Designing a minibinder against odorant-binding protein 44

Covering a protein surface means displacing water, which suits oily side chains but leaves polar ones needing new partners. This site on odorant-binding protein 44 from Bradysia mixes aliphatic, aromatic and charged groups, and a 65-residue binder must accommodate them all. Every structure and outcome here is computed rather than measured.

Target: MKNYISLILMFVLVANGDQEKWSVRTTRDGLYSYNNCVNKLNIPADDVLKIEKISDPLNRQILECVYNDLGFYTEGIGFRVDRIVQQFGGGPVMENVVTMCIPIGSSDPVADQIIVVEECFRMEKVGGYQE

Starting binder: MNYDEFLKKNPKAQKLIKKIYEKADEEFAINFEAMLLFLGQFYGWFSNDEEIEEFFEEELEKAEQ

Predicted starting complex, target first:
């Protein structure tokens, strides 16, 4: 009796994890996510055009929203390293680079952590950042 | 975001922005340019210029209903 209940709970937890469907994001997904985020945050396009640095407070706010919306960051879990690795083509080299860039255990605001991640991806020339 | 640096390195984006301001009203063009500015940060994540242009044409058609 006790073992059946424990097995059922484990199966439900695994099934719920697998039911969180995610797939590699397209360019169109990125464009839609931007639109959703600026609309939700009530950010006028004129203000976006005034952004000068990736670290500007407004830009950080949009980036955090987009990371959540595209599924690269999930509240309660953190950065979805497996998804980010898959987005950049997968493989052990990419897994190592992405894991190195993610600030595991940081107590900084998520938006600030995302800036660190983005700057690291640029330095490591991840994906399309390669010339 | 360094929008000017993105544009200097991306002649297709420059051409698209010119096309946007030529074909669309100012409000639409400003919104789409802001979108392109933001997407430039994700250049390493997304680099499909054809999808971007297709999206522009679709959104312009919706706006012109």
């Amino acid at each position: 009796m006790k073992n059946y209940i424990s097995l059922i709970l484990m199966f439900v937890l695994v099934a719920n994890g697998d039911q969180e469907k995610w797939s590699v994001r397209t360019t169109r997904d990125g464009l839609y996510s931007y639109n959703n985020c600026v609309n939700k945050l009530n950010i006028p396009a004129d203000d976006v055009l005034k952004i000068e640095k990736i670290s500007d407070p407004l830009n950080r706010q949009i980036l955090e929203c987009v990371y959540n919306d595209l599924g690269f960051y999930t509240e309660g879990i953190g950065f979805r390293v497996d998804r980010i690795v898959q987005q950049f083509g997968g493989g052990p080299v990419m897994e190592n680079v992405v894991t190195m860039c993610i600030p595991i255990g940081s107590s900084d605001p998520v938006a600030d952590q995302i800036i660190v991640v983005e700057e690291c991806f640029r330095m490591e020339k991840v994906g399309g950042y390669q010339e | 975001m360094n929008y000017d640096e993105f544009l200097k390195k991306n002649p297709k984006a420059q051409k698209l922005i010119k096309k946007i301001y030529e074909k669309a009203d100012e409000e639409f063009a400003i919104n789409f340019e802001a979108m392109l500015l933001f997407l430039g940060q994700f250049y390493g994540w997304f680099s499909n210029d054809e999808e971007i242009e297709e999206f522009f044409e679709e959104e312009l058609e919706k706006a012109e209903q």

Each round makes replacements in the working design, the best binder so far, which stays unchanged unless stated.

1. Problem: Binder Phe46, in a loop, rests against target Arg25, Thr26, Thr27, Gly30 and Leu70. Would F46M be predicted to bind better or worse? Solution: Far worse. Methionine only grazes target Thr27, and binder Gln41 loses hydrogen bonds. A flexible chain probably cannot fill this recess as a broad ring does.

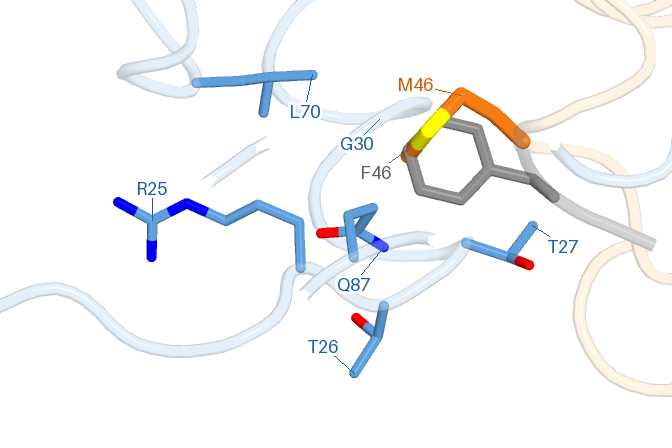
F46M near target Arg25, Thr26, Thr27, Gly30 and Leu70, with the old side chain gray, the new orange and target residues blue. These views use one predicted model apiece and draw its polar contacts as dashes; the text goes by what most predictions agree on, which may be fewer bonds.

2. Problem: In binder helix 3, Ile30 touches target Ala45; Ala34 touches target Ala45, Val48 and Leu49; and Trp45 sits among target Tyr67, Phe72 and Phe88, hydrogen-bonding to Glu118. What does I30K/A34M/W45L do to the complex's predicted strength? Solution: It strengthens it, giving a new working design. Lys30 forms a salt bridge with target Asp46, Met34 keeps alanine's partners, and Leu45 meets target Tyr67, Gln87 and Phe88. Charge pairing may help, but no single replacement can be credited.

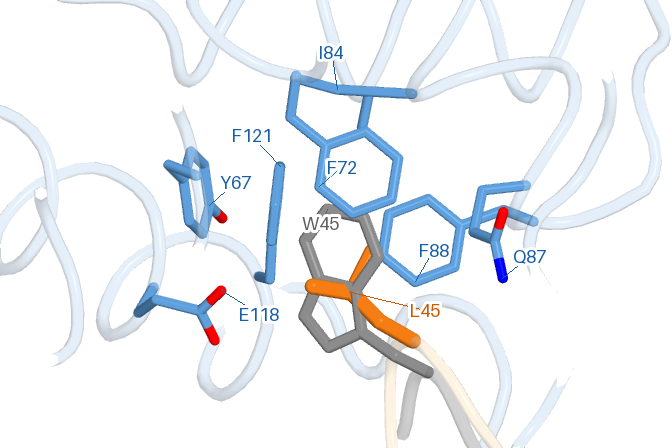
W45L among target Tyr67, Phe72, Gln87, Phe88 and Glu118.

3. Problem: Binder Glu33 touches target Leu49; in helix 4, Phe55 touches target Leu31 and Glu58 pairs with target Arg28. Claim: E33P/F55I/E58M improves predicted binding. Agree or disagree? Solution: Disagree; it is far worse. Pro33 retains its contact, Ile55 shifts to target Thr27 and Arg28, and the salt bridges from binder positions 30 and 58 vanish. Proline may also distort the helix.

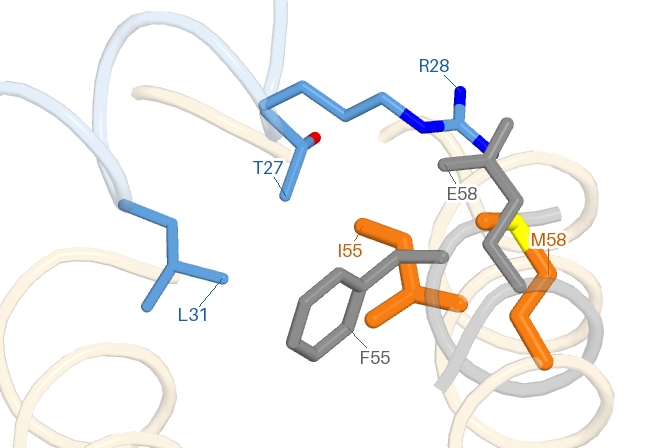
F55I and E58M beside target Thr27, Arg28 and Leu31.

4. Problem: Binder Asn10, in a loop, has no steady target contact. Determine whether predicted binding rises after N10M. Solution: No, it falls. Methionine finds no partner either, and binder Met1 loses its backbone hydrogen bond to target Gln130. Any effect is presumably indirect.

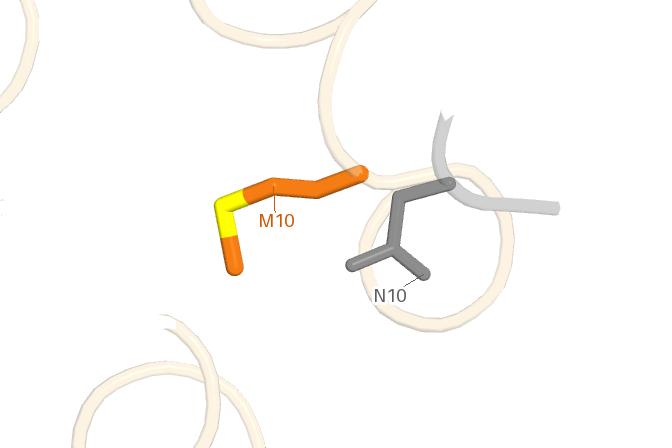
N10M, with no target residue close enough to draw.

5. Problem: Binder Lys30 pairs with target Asp46 and leans on Leu49. In what direction, if any, would K30R move predicted binding? Solution: Downward. Arginine keeps both contacts and adds target Ala45, so the contacts leave the decline unexplained.

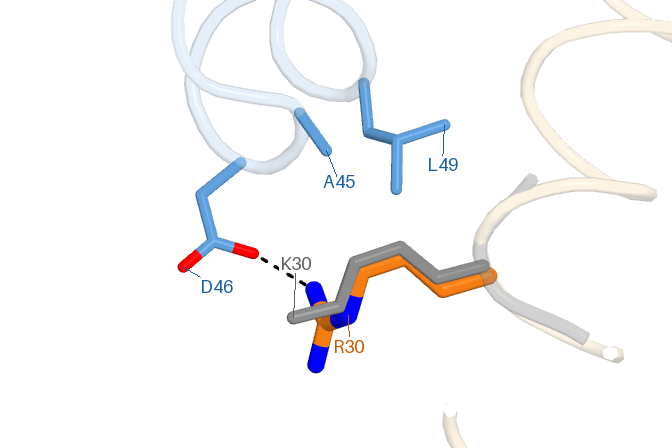
K30R beside target Ala45, Asp46 and Leu49.

6. Problem: Besides Lys30's bridge to target Asp46, the binder has Glu51 hydrogen-bonding to target Thr27 and Glu54 brushing target Arg28. What does K30Y/E51Q/E54L do to predicted affinity? Solution: It lowers it sharply. Tyr30 and Gln51 barely reach the target, and Leu54 makes no lasting contact. Losing the bridge and hydrogen bonds together is a plausible cause.

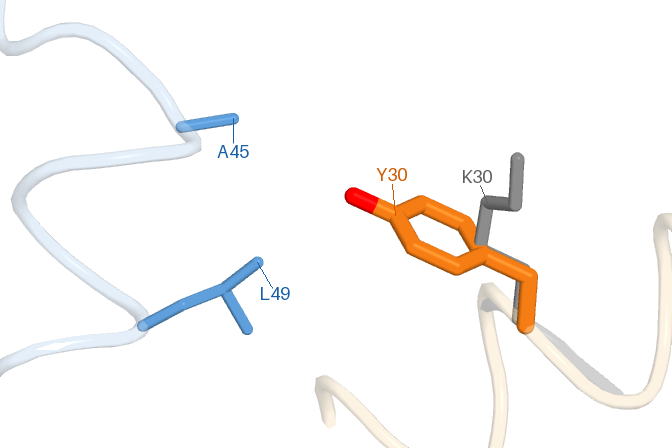
K30Y near target Ala45 and Leu49, with the old binder laid onto the new pose.

7. Problem: Binder Leu39, in helix 3, packs against target Leu31. Would L39M be expected to bind better or worse? Solution: Far worse. Methionine keeps that contact, but binder Leu45 leaves target Tyr67 and binder Lys30 leaves target Leu49. Branched leucine may seat the helix better.

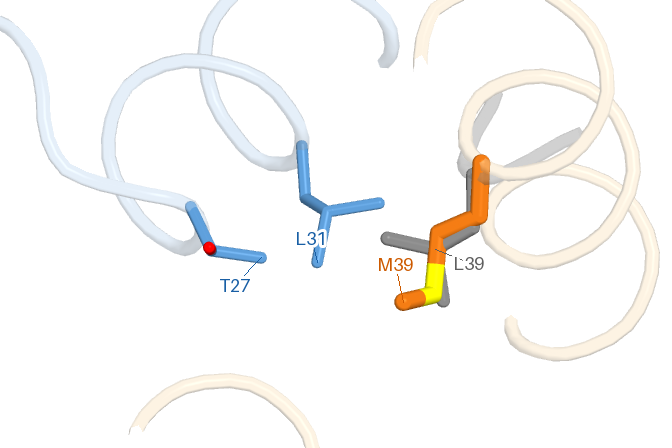
L39M beside target Thr27 and Leu31.

8. Problem: Binder Tyr43 touches target Gly128, binder Gly44 hydrogen-bonds to its backbone, and binder Leu45 meets target Tyr67, Gln87 and Phe88. What does Y43A/G44P/L45Y do to modelled binding strength? Solution: Nothing notable. Ala43 loses contact and Pro44 trades the hydrogen bond for packing, including on target Phe88, while Tyr45 hydrogen-bonds to target Tyr67 and Glu118. Gains and losses may cancel.

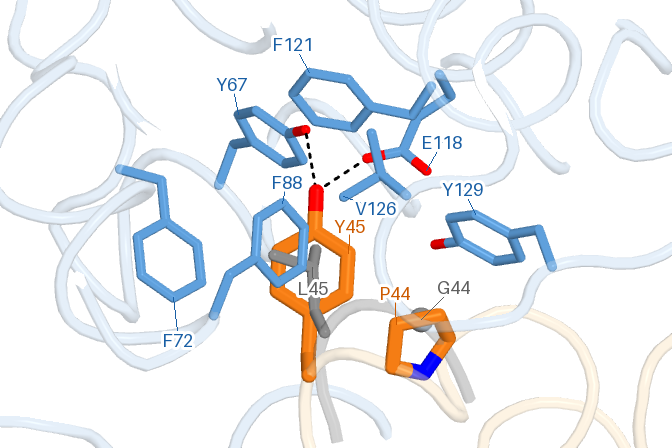
L45Y and G44P near target Tyr67, Phe88, Glu118 and Tyr129.

9. Problem: Binder Glu33, Leu45 and Phe55 touch target Leu49, Phe88 and Leu31, respectively. Claim: E33K/L45E/F55H is a better predicted binder. Agree or disagree? Solution: Disagree; it fares far worse. No reliable pose emerges, so its contacts are unknown. Placing glutamate near target Glu118 is one suspect.

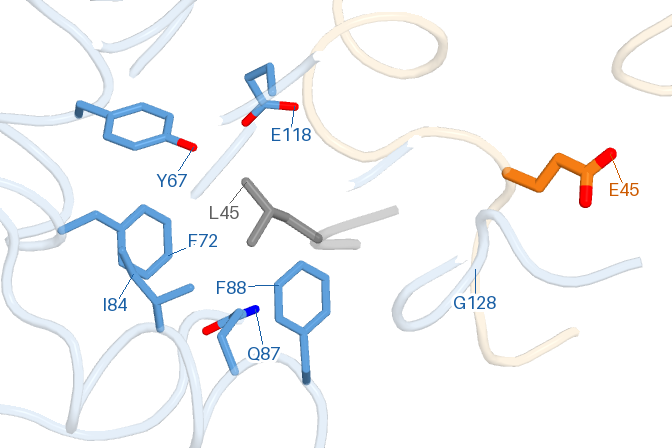
L45E near target Tyr67, Phe88 and Glu118, with the variant laid onto the earlier design's pose.

10. Problem: Binder Tyr43, late in helix 3, lies against target Gly128. Determine whether predicted binding rises after Y43L. Solution: No, it falls steeply. Leucine touches target Tyr67 instead, and binder Gln41 loses its hydrogen bond to target Asn59. Since round 8 tolerates alanine alongside other replacements, a shifted pose may matter more than the missing ring.

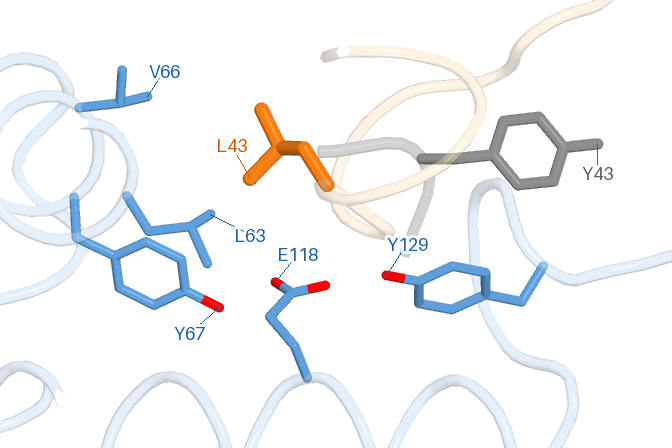
Y43L near target Leu63, Val66 and Tyr67, with the old binder laid onto the new pose.

11. Problem: Binder Leu45 occupies the pocket lined by target Tyr67, Gln87 and Phe88. Which way, if any, would L45D move predicted binding? Solution: Far downward. Aspartate hydrogen-bonds to target Tyr129 but loses the packing and approaches target Glu118. Repulsion and the cost of burying charge are likely reasons.

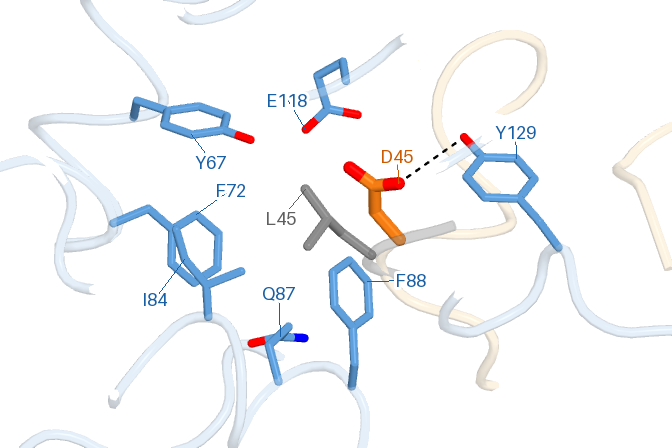
L45D among target Tyr67, Phe88, Glu118 and Tyr129.

12. Problem: Binder Phe38, in helix 3, covers target Gly30, Leu31 and Tyr34. What does F38L do to computed affinity? Solution: It lowers it greatly. Leucine keeps the latter two but misses Gly30. The ring probably fills the space that glycine leaves open.

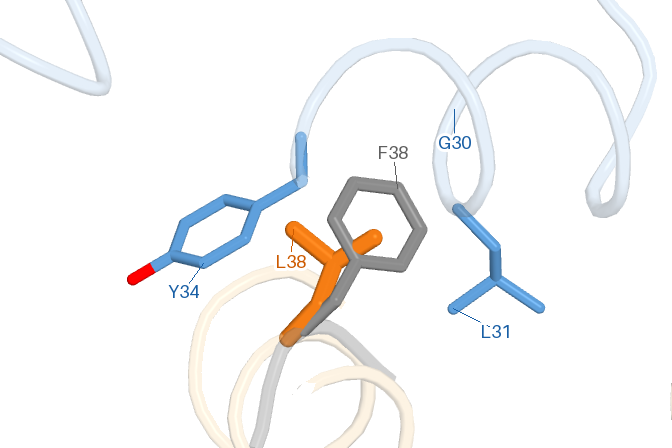
F38L against target Gly30, Leu31 and Tyr34.

13. Problem: Binder Leu45 reaches target Tyr67, Gln87 and Phe88. Would L45V be predicted to bind better or worse? Solution: Worse. Of these, valine retains only Phe88. It suits an oily pocket chemically but seems too short.

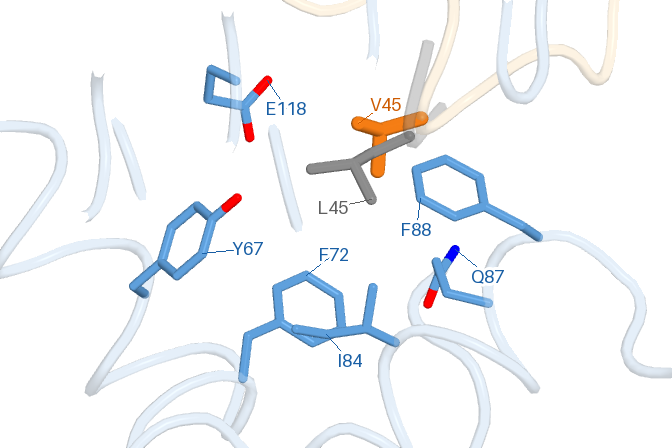
L45V near target Tyr67, Gln87 and Phe88.

14. Problem: Binder Leu39 touches target Leu31, while binder Ser47 and Glu54 skim target Gly128 and Arg28, respectively. What does L39M/S47A/E54Y do to the complex's predicted strength? Solution: It weakens it greatly. Met39 adds target Thr27, Ala47 loses touch, and Tyr54 still only skims. Judging from round 7, L39M alone could account for this.

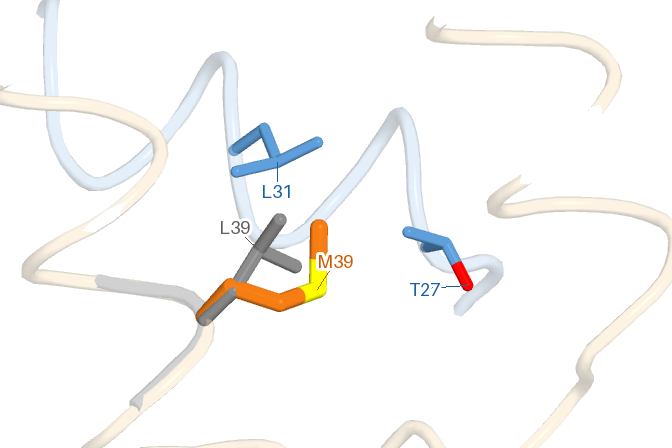
L39M next to target Thr27 and Leu31.

15. Problem: Binder Glu5, in helix 1, grazes target Glu131. Claim: E5H improves predicted binding. Agree or disagree? Solution: Disagree; it is worse. Histidine packs on Glu131, but binder Met1 and Leu45 part from target Gln130 and Tyr67, respectively. Those losses may outweigh removing a like charge.

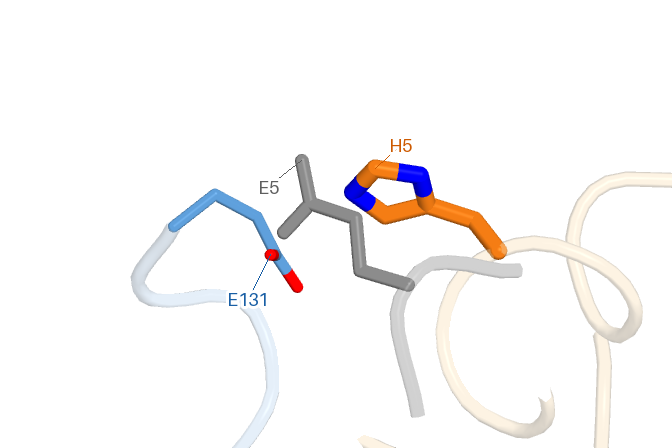
E5H beside target Glu131.

16. Problem: Binder Glu51, in helix 4, touches target Thr26 and hydrogen-bonds to Thr27, including its backbone. Determine whether predicted binding rises after E51N. Solution: No, it drops sharply. Asparagine holds no steady contact. Longer glutamine also loses these bonds in round 6, so charge probably matters as well as reach.

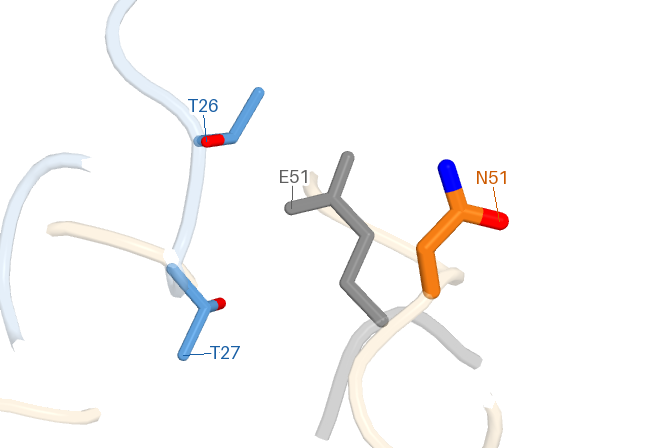
E51N near target Thr26 and Thr27.

17. Problem: Binder Met35, in helix 3, rests on target Leu31. In what direction, if any, would M35D move predicted binding? Solution: Upward, and the variant becomes the working design. Aspartate still touches Leu31 and adds a hydrogen bond to target Asn35. That amide partner likely makes a carboxylate worthwhile here.

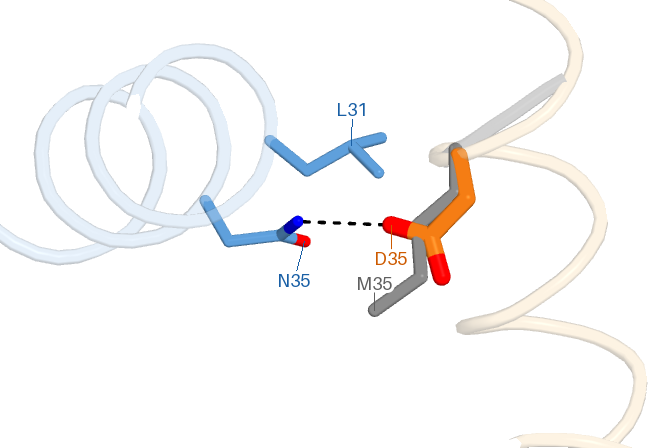
M35D beside target Leu31 and Asn35.

18. Problem: Binder Phe55 lies against target Leu31. What does F55Y do to predicted affinity? Solution: It leaves it about unchanged, so phenylalanine stays. Tyrosine keeps Leu31 and also touches target Arg28. The ring apparently serves as before, with little gained from the hydroxyl.

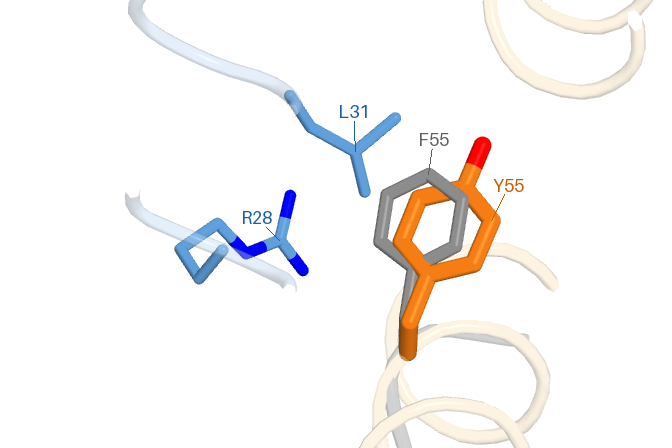
F55Y beside target Arg28 and Leu31.

The best design overall comes from round 17 and carries I30K/A34M/M35D/W45L. It is predicted to bind far better than the starting binder, with a confidently modelled interface.

Final binder: MNYDEFLKKNPKAQKLIKKIYEKADEEFAKNFEMDLLFLGQFYGLFSNDEEIEEFFEEELEKAEQ

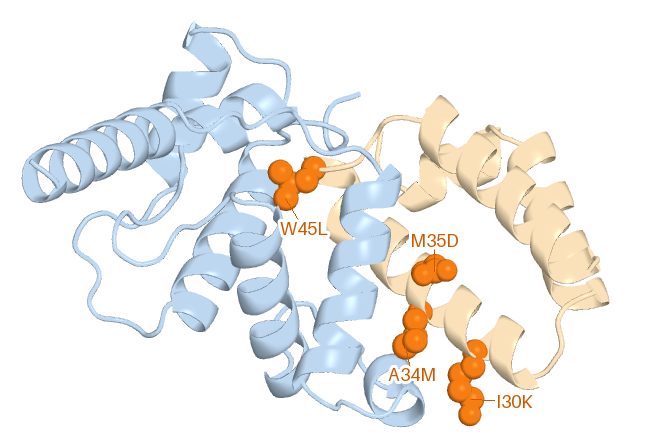
The final complex, with the target pale blue, the binder pale orange and side chains that differ from the start as orange spheres.

The predictions favor a hydrophobic core built on binder helix 3 and the following loop: phenylalanine at 38 and 46 around target Gly30, leucine at 39 against target Leu31, and tyrosine over leucine at 43. Binder position 45 suits a sizeable uncharged side chain, such as leucine, in the aromatic pocket near target Phe88.

Around that core, they favor matched polar groups on the binder: Lys30 for target Asp46, Asp35 for target Asn35, and Glu51 for target Thr27. Binder Met34 and the Glu58 bridge to target Arg28 are retained, though never tested alone, and position 55 accepts phenylalanine or tyrosine.

They disfavor acidic or short side chains at binder position 45, removing the rings at 38 and 46, and replacing Glu51 with an amide. Even conservative replacements such as K30R and L39M weaken predicted binding while keeping their own contacts.